Scientist: The target is the endoribonuclease YbeY from an Alphaproteobacteria bacterium: MHIDITIEEGAWHAELPDIESLTQKILEKARQHPDISANLNGHANSEVSITLSGDEFVRNLNREYRGKNKPTNVLSFPLTEDGDFSTDIGLLSLGDIIMAYETVKQESQEQKKNFRDHYAHLLIHGFLHLLHYDHEENDEAENMERLEAEILGTLKISNPYEKTDETEAIM

The starting binder is a nanobody: QVQLVESGGGLVQVGGSLRLSCVVSGSIPRLGAMGWYRQAPGKRREMVADIFSDGITYYAGSVKGRFTISRDNAKKTSYLQMNNVKPEDTGVYYCRLLTEGAYWGQGTQVTVSS

Co-folded model of the target and the binder:
Amino acid sequence: MHIDITIEEGAWHAELPDIESLTQKILEKARQHPDISANLNGHANSEVSITLSGDEFVRNLNREYRGKNKPTNVLSFPLTEDGDFSTDIGLLSLGDIIMAYETVKQESQEQKKNFRDHYAHLLIHGFLHLLHYDHEENDEAENMERLEAEILGTLKISNPYEKTDETEAIM
Amino acid sequence: QVQLVESGGGLVQVGGSLRLSCVVSGSIPRLGAMGWYRQAPGKRREMVADIFSDGITYYAGSVKGRFTISRDNAKKTSYLQMNNVKPEDTGVYYCRLLTEGAYWGQGTQVTVSS
Repeated sequence: MHIDITIEEGAWHAELPDIESLTQKILEKARQHPDISANLNGHANSEVSITLSGDEFVRNLNREYRGKNKPTNVLSFPLTEDGDFSTDIGLLSLGDIIMAYETVKQESQEQKKNFRDHYAHLLIHGFLHLLHYDHEENDEAENMERLEAEILGTLKISNPYEKTDETEAIM
Repeated sequence: QVQLVESGGGLVQVGGSLRLSCVVSGSIPRLGAMGWYRQAPGKRREMVADIFSDGITYYAGSVKGRFTISRDNAKKTSYLQMNNVKPEDTGVYYCRLLTEGAYWGQGTQVTVSS
């Protein structure tokens, strides 16, 4: 899979000096997941574009794209339609993932998560949206969350959807 | 059935100028951000310039001061004025419209020759 990375906010590289190689590793692990590989119909030649940006750019995009004038952690812009993966076509461009440093940083701090792990989770989340996975319905959300947790497990990152407070309360 | 049609591509000499146009047709909920992206052979598609509905512009560092994006909302058209072009500007130029989704044109070739 070909992965194009643009860093428009320097805080990304300052926080994660290895962010380019990390991003490639995360997305290669995601692509290797059996469900993802099946979804892409075994397409070997995929490409994805990643833009590591900030809140201001993402807010403007979110307003123009979704009508919401507020930042968000990640936006995904698919170049394919659902089911477009069924043919043996050459290079398959999946689309763009745009991430906002300040929102991702604030979330990792508020949720007491390692920034690197939170980044990996959100990148996988955005990638699944390029493949038309969705969380609008309960069953879809559970499947998407399962895929995210399984991919993160191959990176030795804990399941972000597991509730520790529930475990402590039982004990 | 939103359609974006680029025009104005072609051959241009180093240091010369070229103007690209992108016309939006079809029914759209709103005329949102209009942008230009480019792709050279064997390279990724990259943002060149964006102009948002409120007139805010963004430029790639490699084109700042040389390229200017503008829009004519009445004609549903964006323009990319390319000045002082360099060999590195060679590629296929795509326009993009954001309006409850992302829509792309088919691209127009720009070739910078010495």

Where do they meet?

Colleague: Every structure and outcome here is a computed prediction, with no assay behind it. Numbering runs sequentially along each chain, without an antibody scheme. The site includes a target helix spanning E56 to Y65, with neighbouring strands and loops. The binder's R30, A33, F52, S53 and L98 gather around target E64, while binder D54 forms a salt bridge with target R63.

Scientist: Does L98D+E100K retain, exceed or fall short of the starting design's binding?

Colleague: It is predicted to fall short. In CDR3, L98 rests against target E64 and F77, and E100 shares a backbone hydrogen bond with target Y65. The variant has no reliable pose. A carboxylate probably suits that aromatic neighbour poorly, but the charge reversal at 100 may contribute.

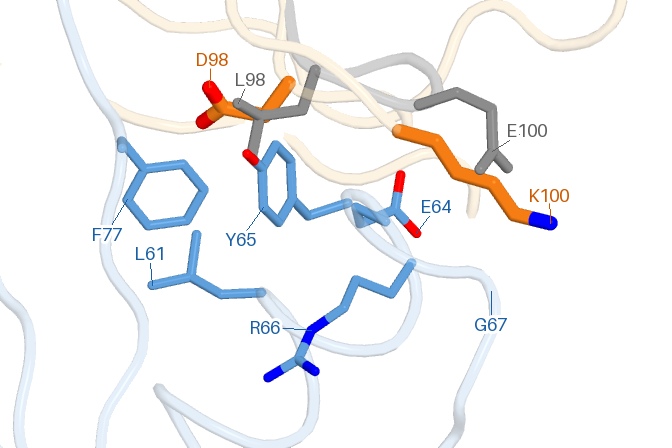
L98D+E100K is overlaid on the earlier pose near target E64, Y65 and F77, with old side chains gray, new ones orange and target residues blue. Each close-up shows one of several predicted models, with close polar atoms joined by dashes; the discussion ignores those that don't recur across predictions.

Scientist: Does D50K+Y58I damage binding?

Colleague: It does; predicted binding suffers. In CDR2, D50 only grazes target F57, whereas Y58 lies against it and hydrogen-bonds to target N60. Isoleucine has neither ring nor hydroxyl, a plausible cost, though the variant's placement is uncertain and either swap could be responsible.

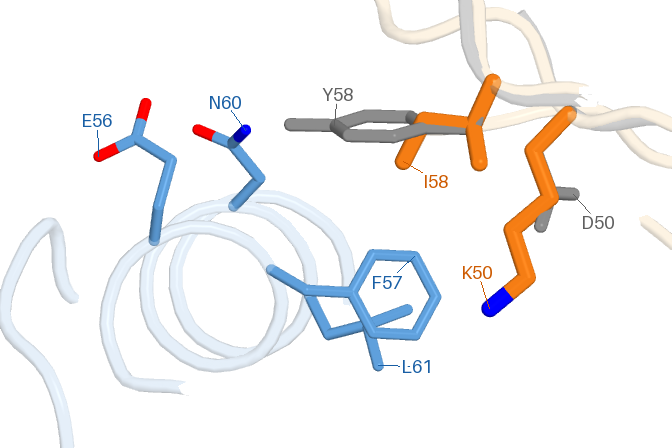
D50K+Y58I is overlaid on the earlier pose beside target E56, F57 and N60.

Scientist: A33V: good idea or bad idea?

Colleague: Good idea; predicted affinity rises, making this the incumbent. In CDR1, alanine contacts target E64. Valine also reaches target Y65, and its backbone hydrogen bond moves there from E64. The extra methyl groups may fill space against the helix.

The pose shifts too. Framework Y37 gains contact with target T6 and a hydrogen bond to target E8, and binder R44 leaves target D4 for a salt bridge with target E20. Binder R30 loses its bond to target R63, and binder L98 leaves target E64.

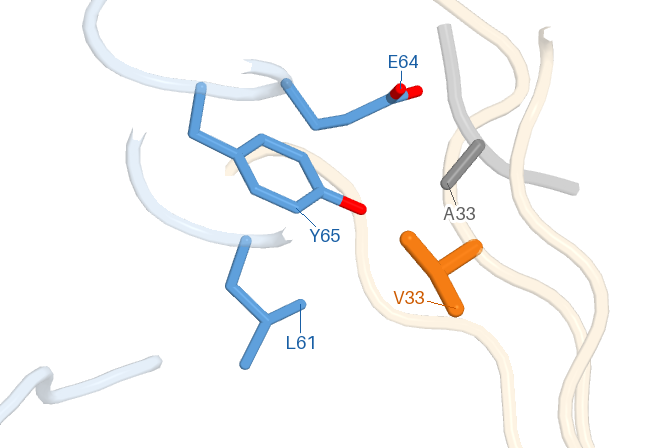
A33V is shown with target L61, E64 and Y65.

Scientist: Is the G32W+D54G variant the better binder?

Colleague: No, it is predicted to be far worse, with no dependable pose. G32 lightly touches target E64 and Y65, where tryptophan may not fit. Glycine at 54 also removes the charge that pairs with target R63.

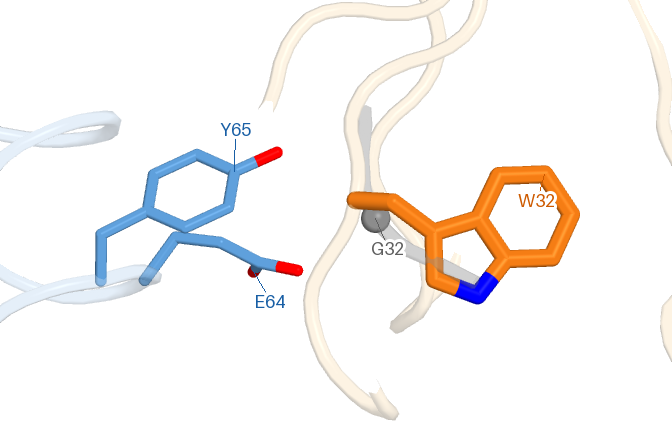
G32W is overlaid on the earlier pose near target E64 and Y65.

Scientist: Does R30K+S53D make a better binder?

Colleague: No, a far worse one in the prediction, and it cannot be placed confidently. R30 bonds to both the backbone and the carboxylate of target E64, and S53 hydrogen-bonds to that same residue. Aspartate would probably repel it, and lysine may not reproduce arginine's geometry.

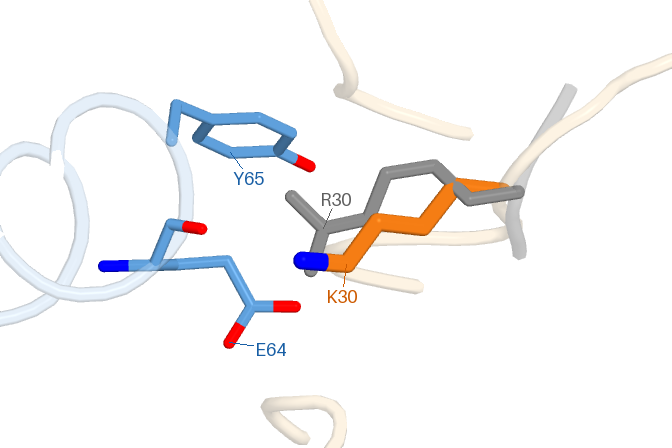
R30K is overlaid on the earlier pose beside target E64 and Y65.

Scientist: How does F52W compare with the incumbent?

Colleague: Its computed binding falls far short. F52 nestles among target F57, N60, L61 and E64, and no trustworthy pose emerges with tryptophan. The likely reading is that this spot on the helix accommodates a phenyl ring but not the larger indole.

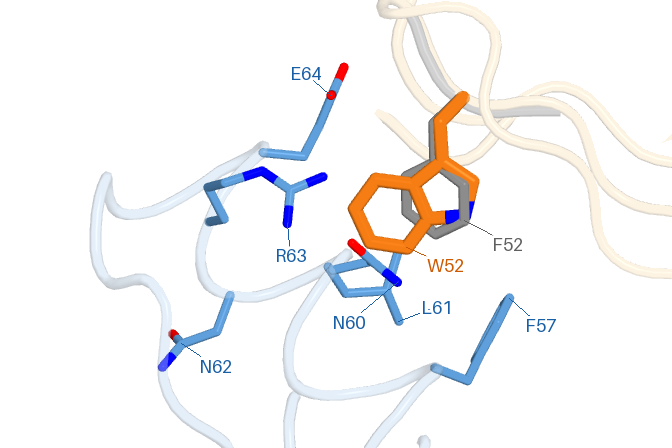
F52W is overlaid on the earlier pose among target F57, N60, L61 and E64.

Scientist: Does L98W harm binding?

Colleague: It does; modelled binding suffers. Leucine sits against target Y65 and F77. Tryptophan keeps the F77 contact and the backbone bond to Y65, and reaches target F57, L61, D96 and I98. However, it gives up packing against Y65, while binder R45 loses target D4 and S49, and binder A102 loses target D96. Its bulk seems to gain local contacts at the expense of others.

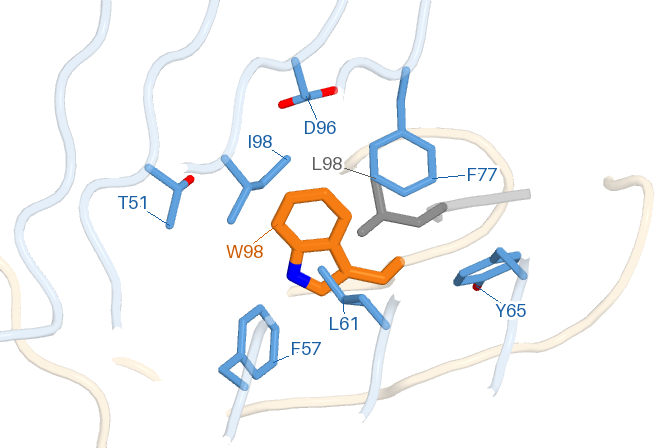
L98W is shown with target F57, L61, Y65, F77, D96 and I98.

Scientist: Y58F+G101S: good or bad for binding?

Colleague: Good; expected affinity rises, and both swaps join the incumbent. F58 loses tyrosine's hydrogen bond to target N60 but lies against target E56, F57 and N60, so the hydroxyl looks dispensable. G101 only brushes target F77 and P78, whereas serine hydrogen-bonds to the P78 backbone. Binder R30 loses some packing against target E64. The round doesn't separate the two contributions.

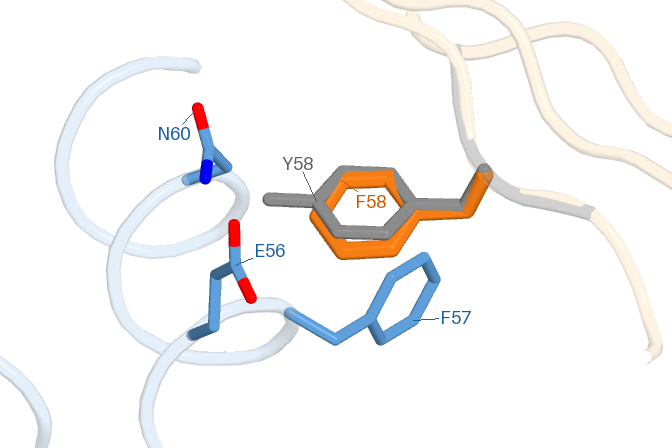
Y58F is shown with target E56, F57 and N60.

Scientist: Is F58S+T99K predicted to bind better?

Colleague: No, far worse, and its pose is uncertain. Serine removes the ring that covers target E56, F57 and N60. T99 just skims target Y65 and F77, where a long, charged lysine may be awkward. Either could explain the loss.

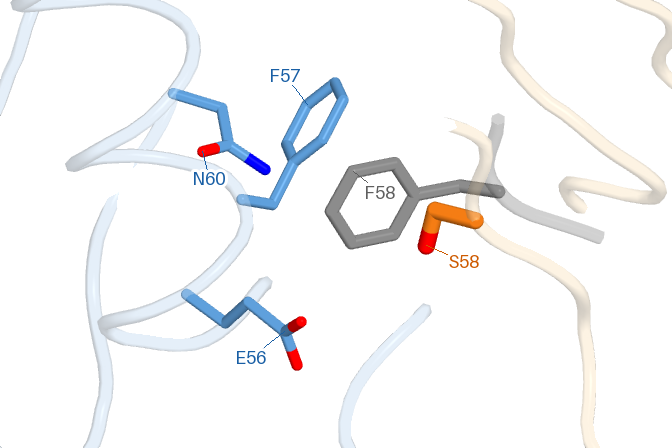
F58S is shown with target E56, F57 and N60.

Scientist: Does L31I+Y103W improve the binder?

Colleague: Yes, by prediction, and it becomes the incumbent. L31 scarcely meets target E64, and I31 has no persistent target contact. At 103, either ring rests on target L79. These contacts don't explain the gain.

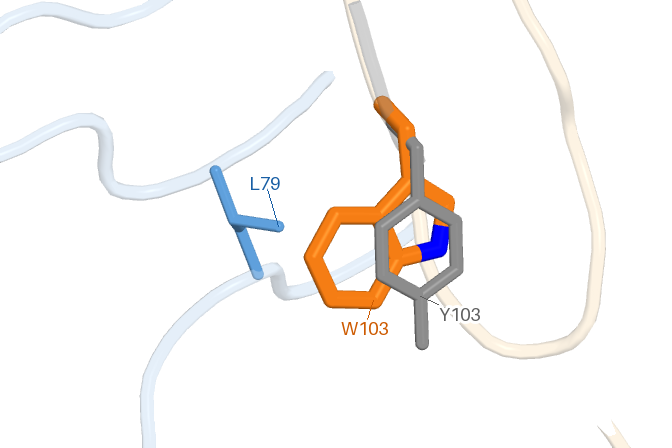
Y103W is shown with target L79.

Scientist: Does the reversion W103Y retain, exceed or fall short of the incumbent's binding?

Colleague: It is predicted to retain it. Both aromatics cover target L79, apparently about equally well, which points toward I31 as the source of the previous gain. The incumbent keeps W103.

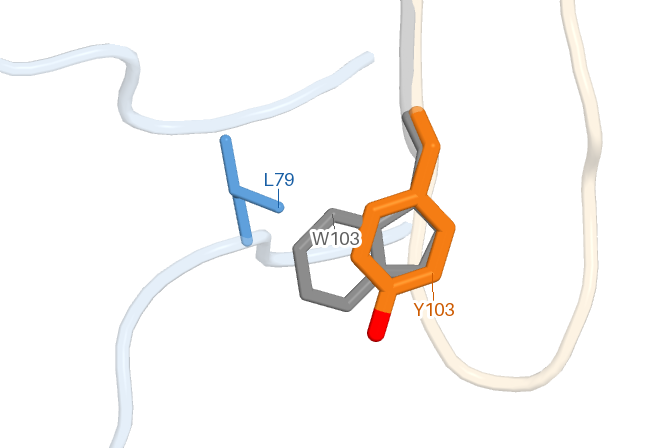
W103Y is shown with target L79.

Scientist: Is F52Y+S53F damaging?

Colleague: It is; predicted binding suffers badly, with no reliable pose. F52 contacts target F57, N60 and L61, where an added hydroxyl may be hard to accommodate. Phenylalanine at 53 adds bulk and cannot make serine's side-chain hydrogen bond to target E64.

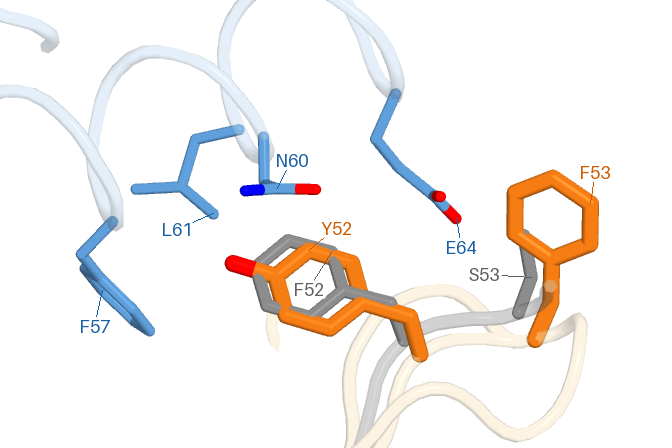
F52Y+S53F is overlaid on the earlier pose near target F57, N60, L61 and E64.

Scientist: M34I+E100G: good idea or bad?

Colleague: Neither, really. Predicted binding holds steady, and the incumbent stays. Neither residue at 34 keeps contact with the target. E100 now only grazes target F77 and P78, as glycine does along with target Y65, so the glutamate seems to contribute little. Binder V33 gains contact with target L61, without evident benefit.

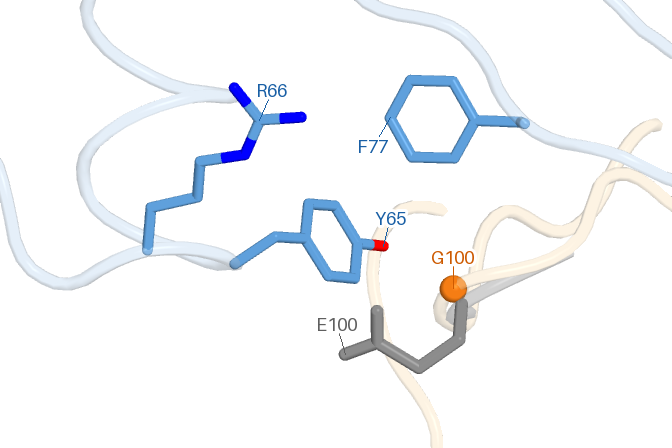
E100G is shown with target Y65, R66 and F77.

Scientist: Is G32V+F58A the better binder?

Colleague: No, it is predicted to be far worse and has no convincing placement. Valine may crowd target E64 and Y65 or distort a loop that relies on glycine's flexibility. Alanine strips away the ring lying against target E56, F57 and N60. The blame can't be divided.

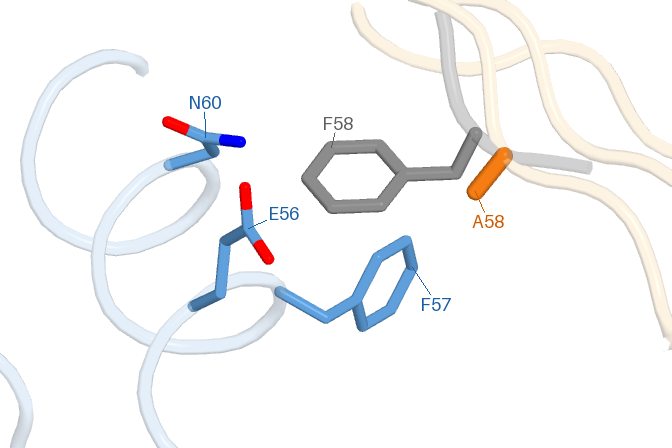
F58A is shown with target E56, F57 and N60.

Scientist: Does the reversion I31L make a better binder?

Colleague: No, a worse one as modelled, so I31 stays. This isolates a benefit of isoleucine, although neither residue holds a lasting target contact. Branching close to the backbone might help shape CDR1, but that is an inference.

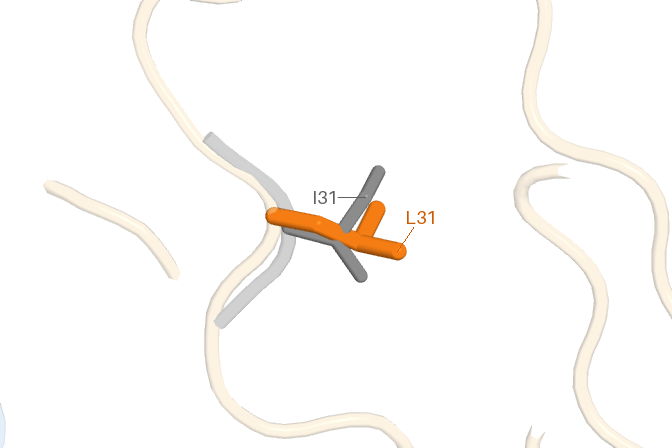
I31L is shown with no target residue close enough to draw.

Scientist: Where does M34I+W103Y stand against the incumbent?

Colleague: It retains the predicted binding, and the incumbent is unchanged. Position 34 still makes no consistent target contact, and tyrosine still covers target L79. This agrees with the earlier rounds containing each swap.

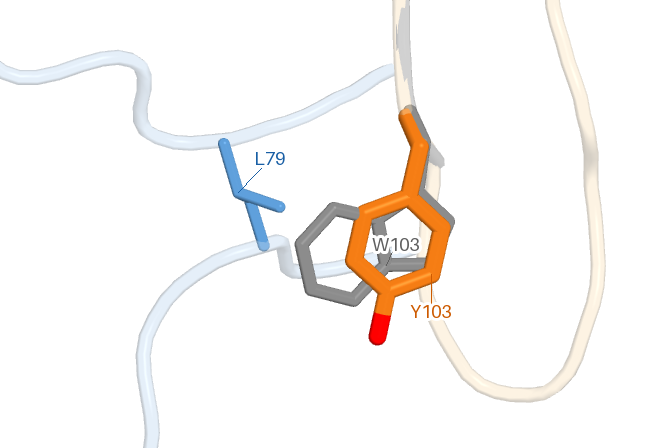
W103Y is shown beside target L79.

Scientist: Does R30K+G32D hurt binding?

Colleague: It does; computed binding drops sharply, leaving no dependable pose. R30 forms a salt bridge with target E64, hydrogen-bonds to its backbone and leans on target Y65. Lysine keeps the charge but lacks the flat guanidinium group, and aspartate at 32 puts a negative charge near target E64. Both are plausible causes.

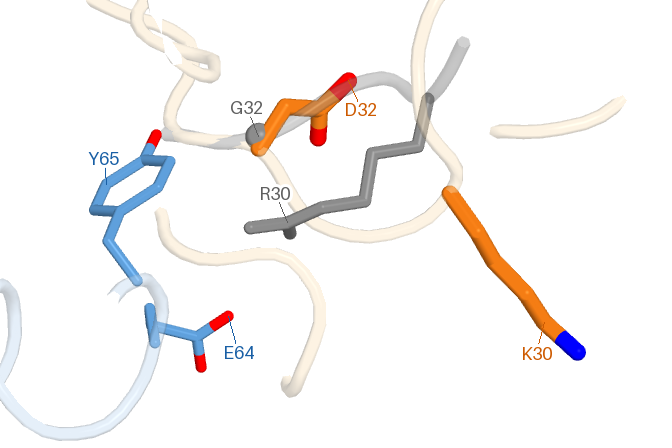
R30K+G32D is overlaid on the earlier pose near target E64 and Y65.

Scientist: Which design comes out best overall?

Colleague: The one carrying L31I+A33V+Y58F+G101S+Y103W: QVQLVESGGGLVQVGGSLRLSCVVSGSIPRIGVMGWYRQAPGKRREMVADIFSDGITFYAGSVKGRFTISRDNAKKTSYLQMNNVKPEDTGVYYCRLLTESAWWGQGTQVTVSS

It is predicted to bind far better than the start, with moderate confidence in the modelled interface.

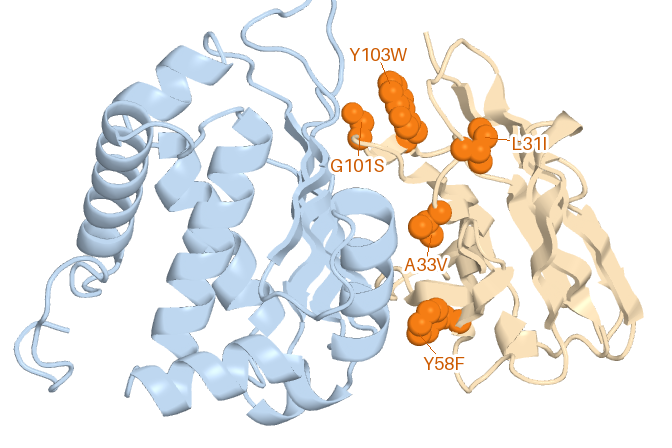
The final complex shows the target in pale blue and the binder in pale orange, with side chains that differ from the start as orange spheres.

Scientist: So what does this target want from a binder?

Colleague: The predictions favor closely sized hydrophobic side chains against the target helix and nearby F77: binder V33, F52 and L98, with an aromatic ring at 58. They also favor isoleucine over leucine at 31, probably indirectly.

Around that core, the favored design has polar partners: binder R30 and S53 for target E64, binder D54 for target R63, and binder S101 for the target P78 backbone. These only change alongside other swaps, so their individual worth is uncertain. Binder R44, R45 and R96 pair with target E20, D4 and D96 respectively, and binder Y37 bonds to target E8, though no swap probes them. Binder position 103 accepts tyrosine or tryptophan, and M34I+E100G is tolerated.

The predictions argue most directly against tryptophan at binder positions 52 and 98. On the weaker evidence of paired swaps, they also discourage replacing G32, losing the ring at 58, putting an acid at 98, and disturbing the partners of target R63 and E64.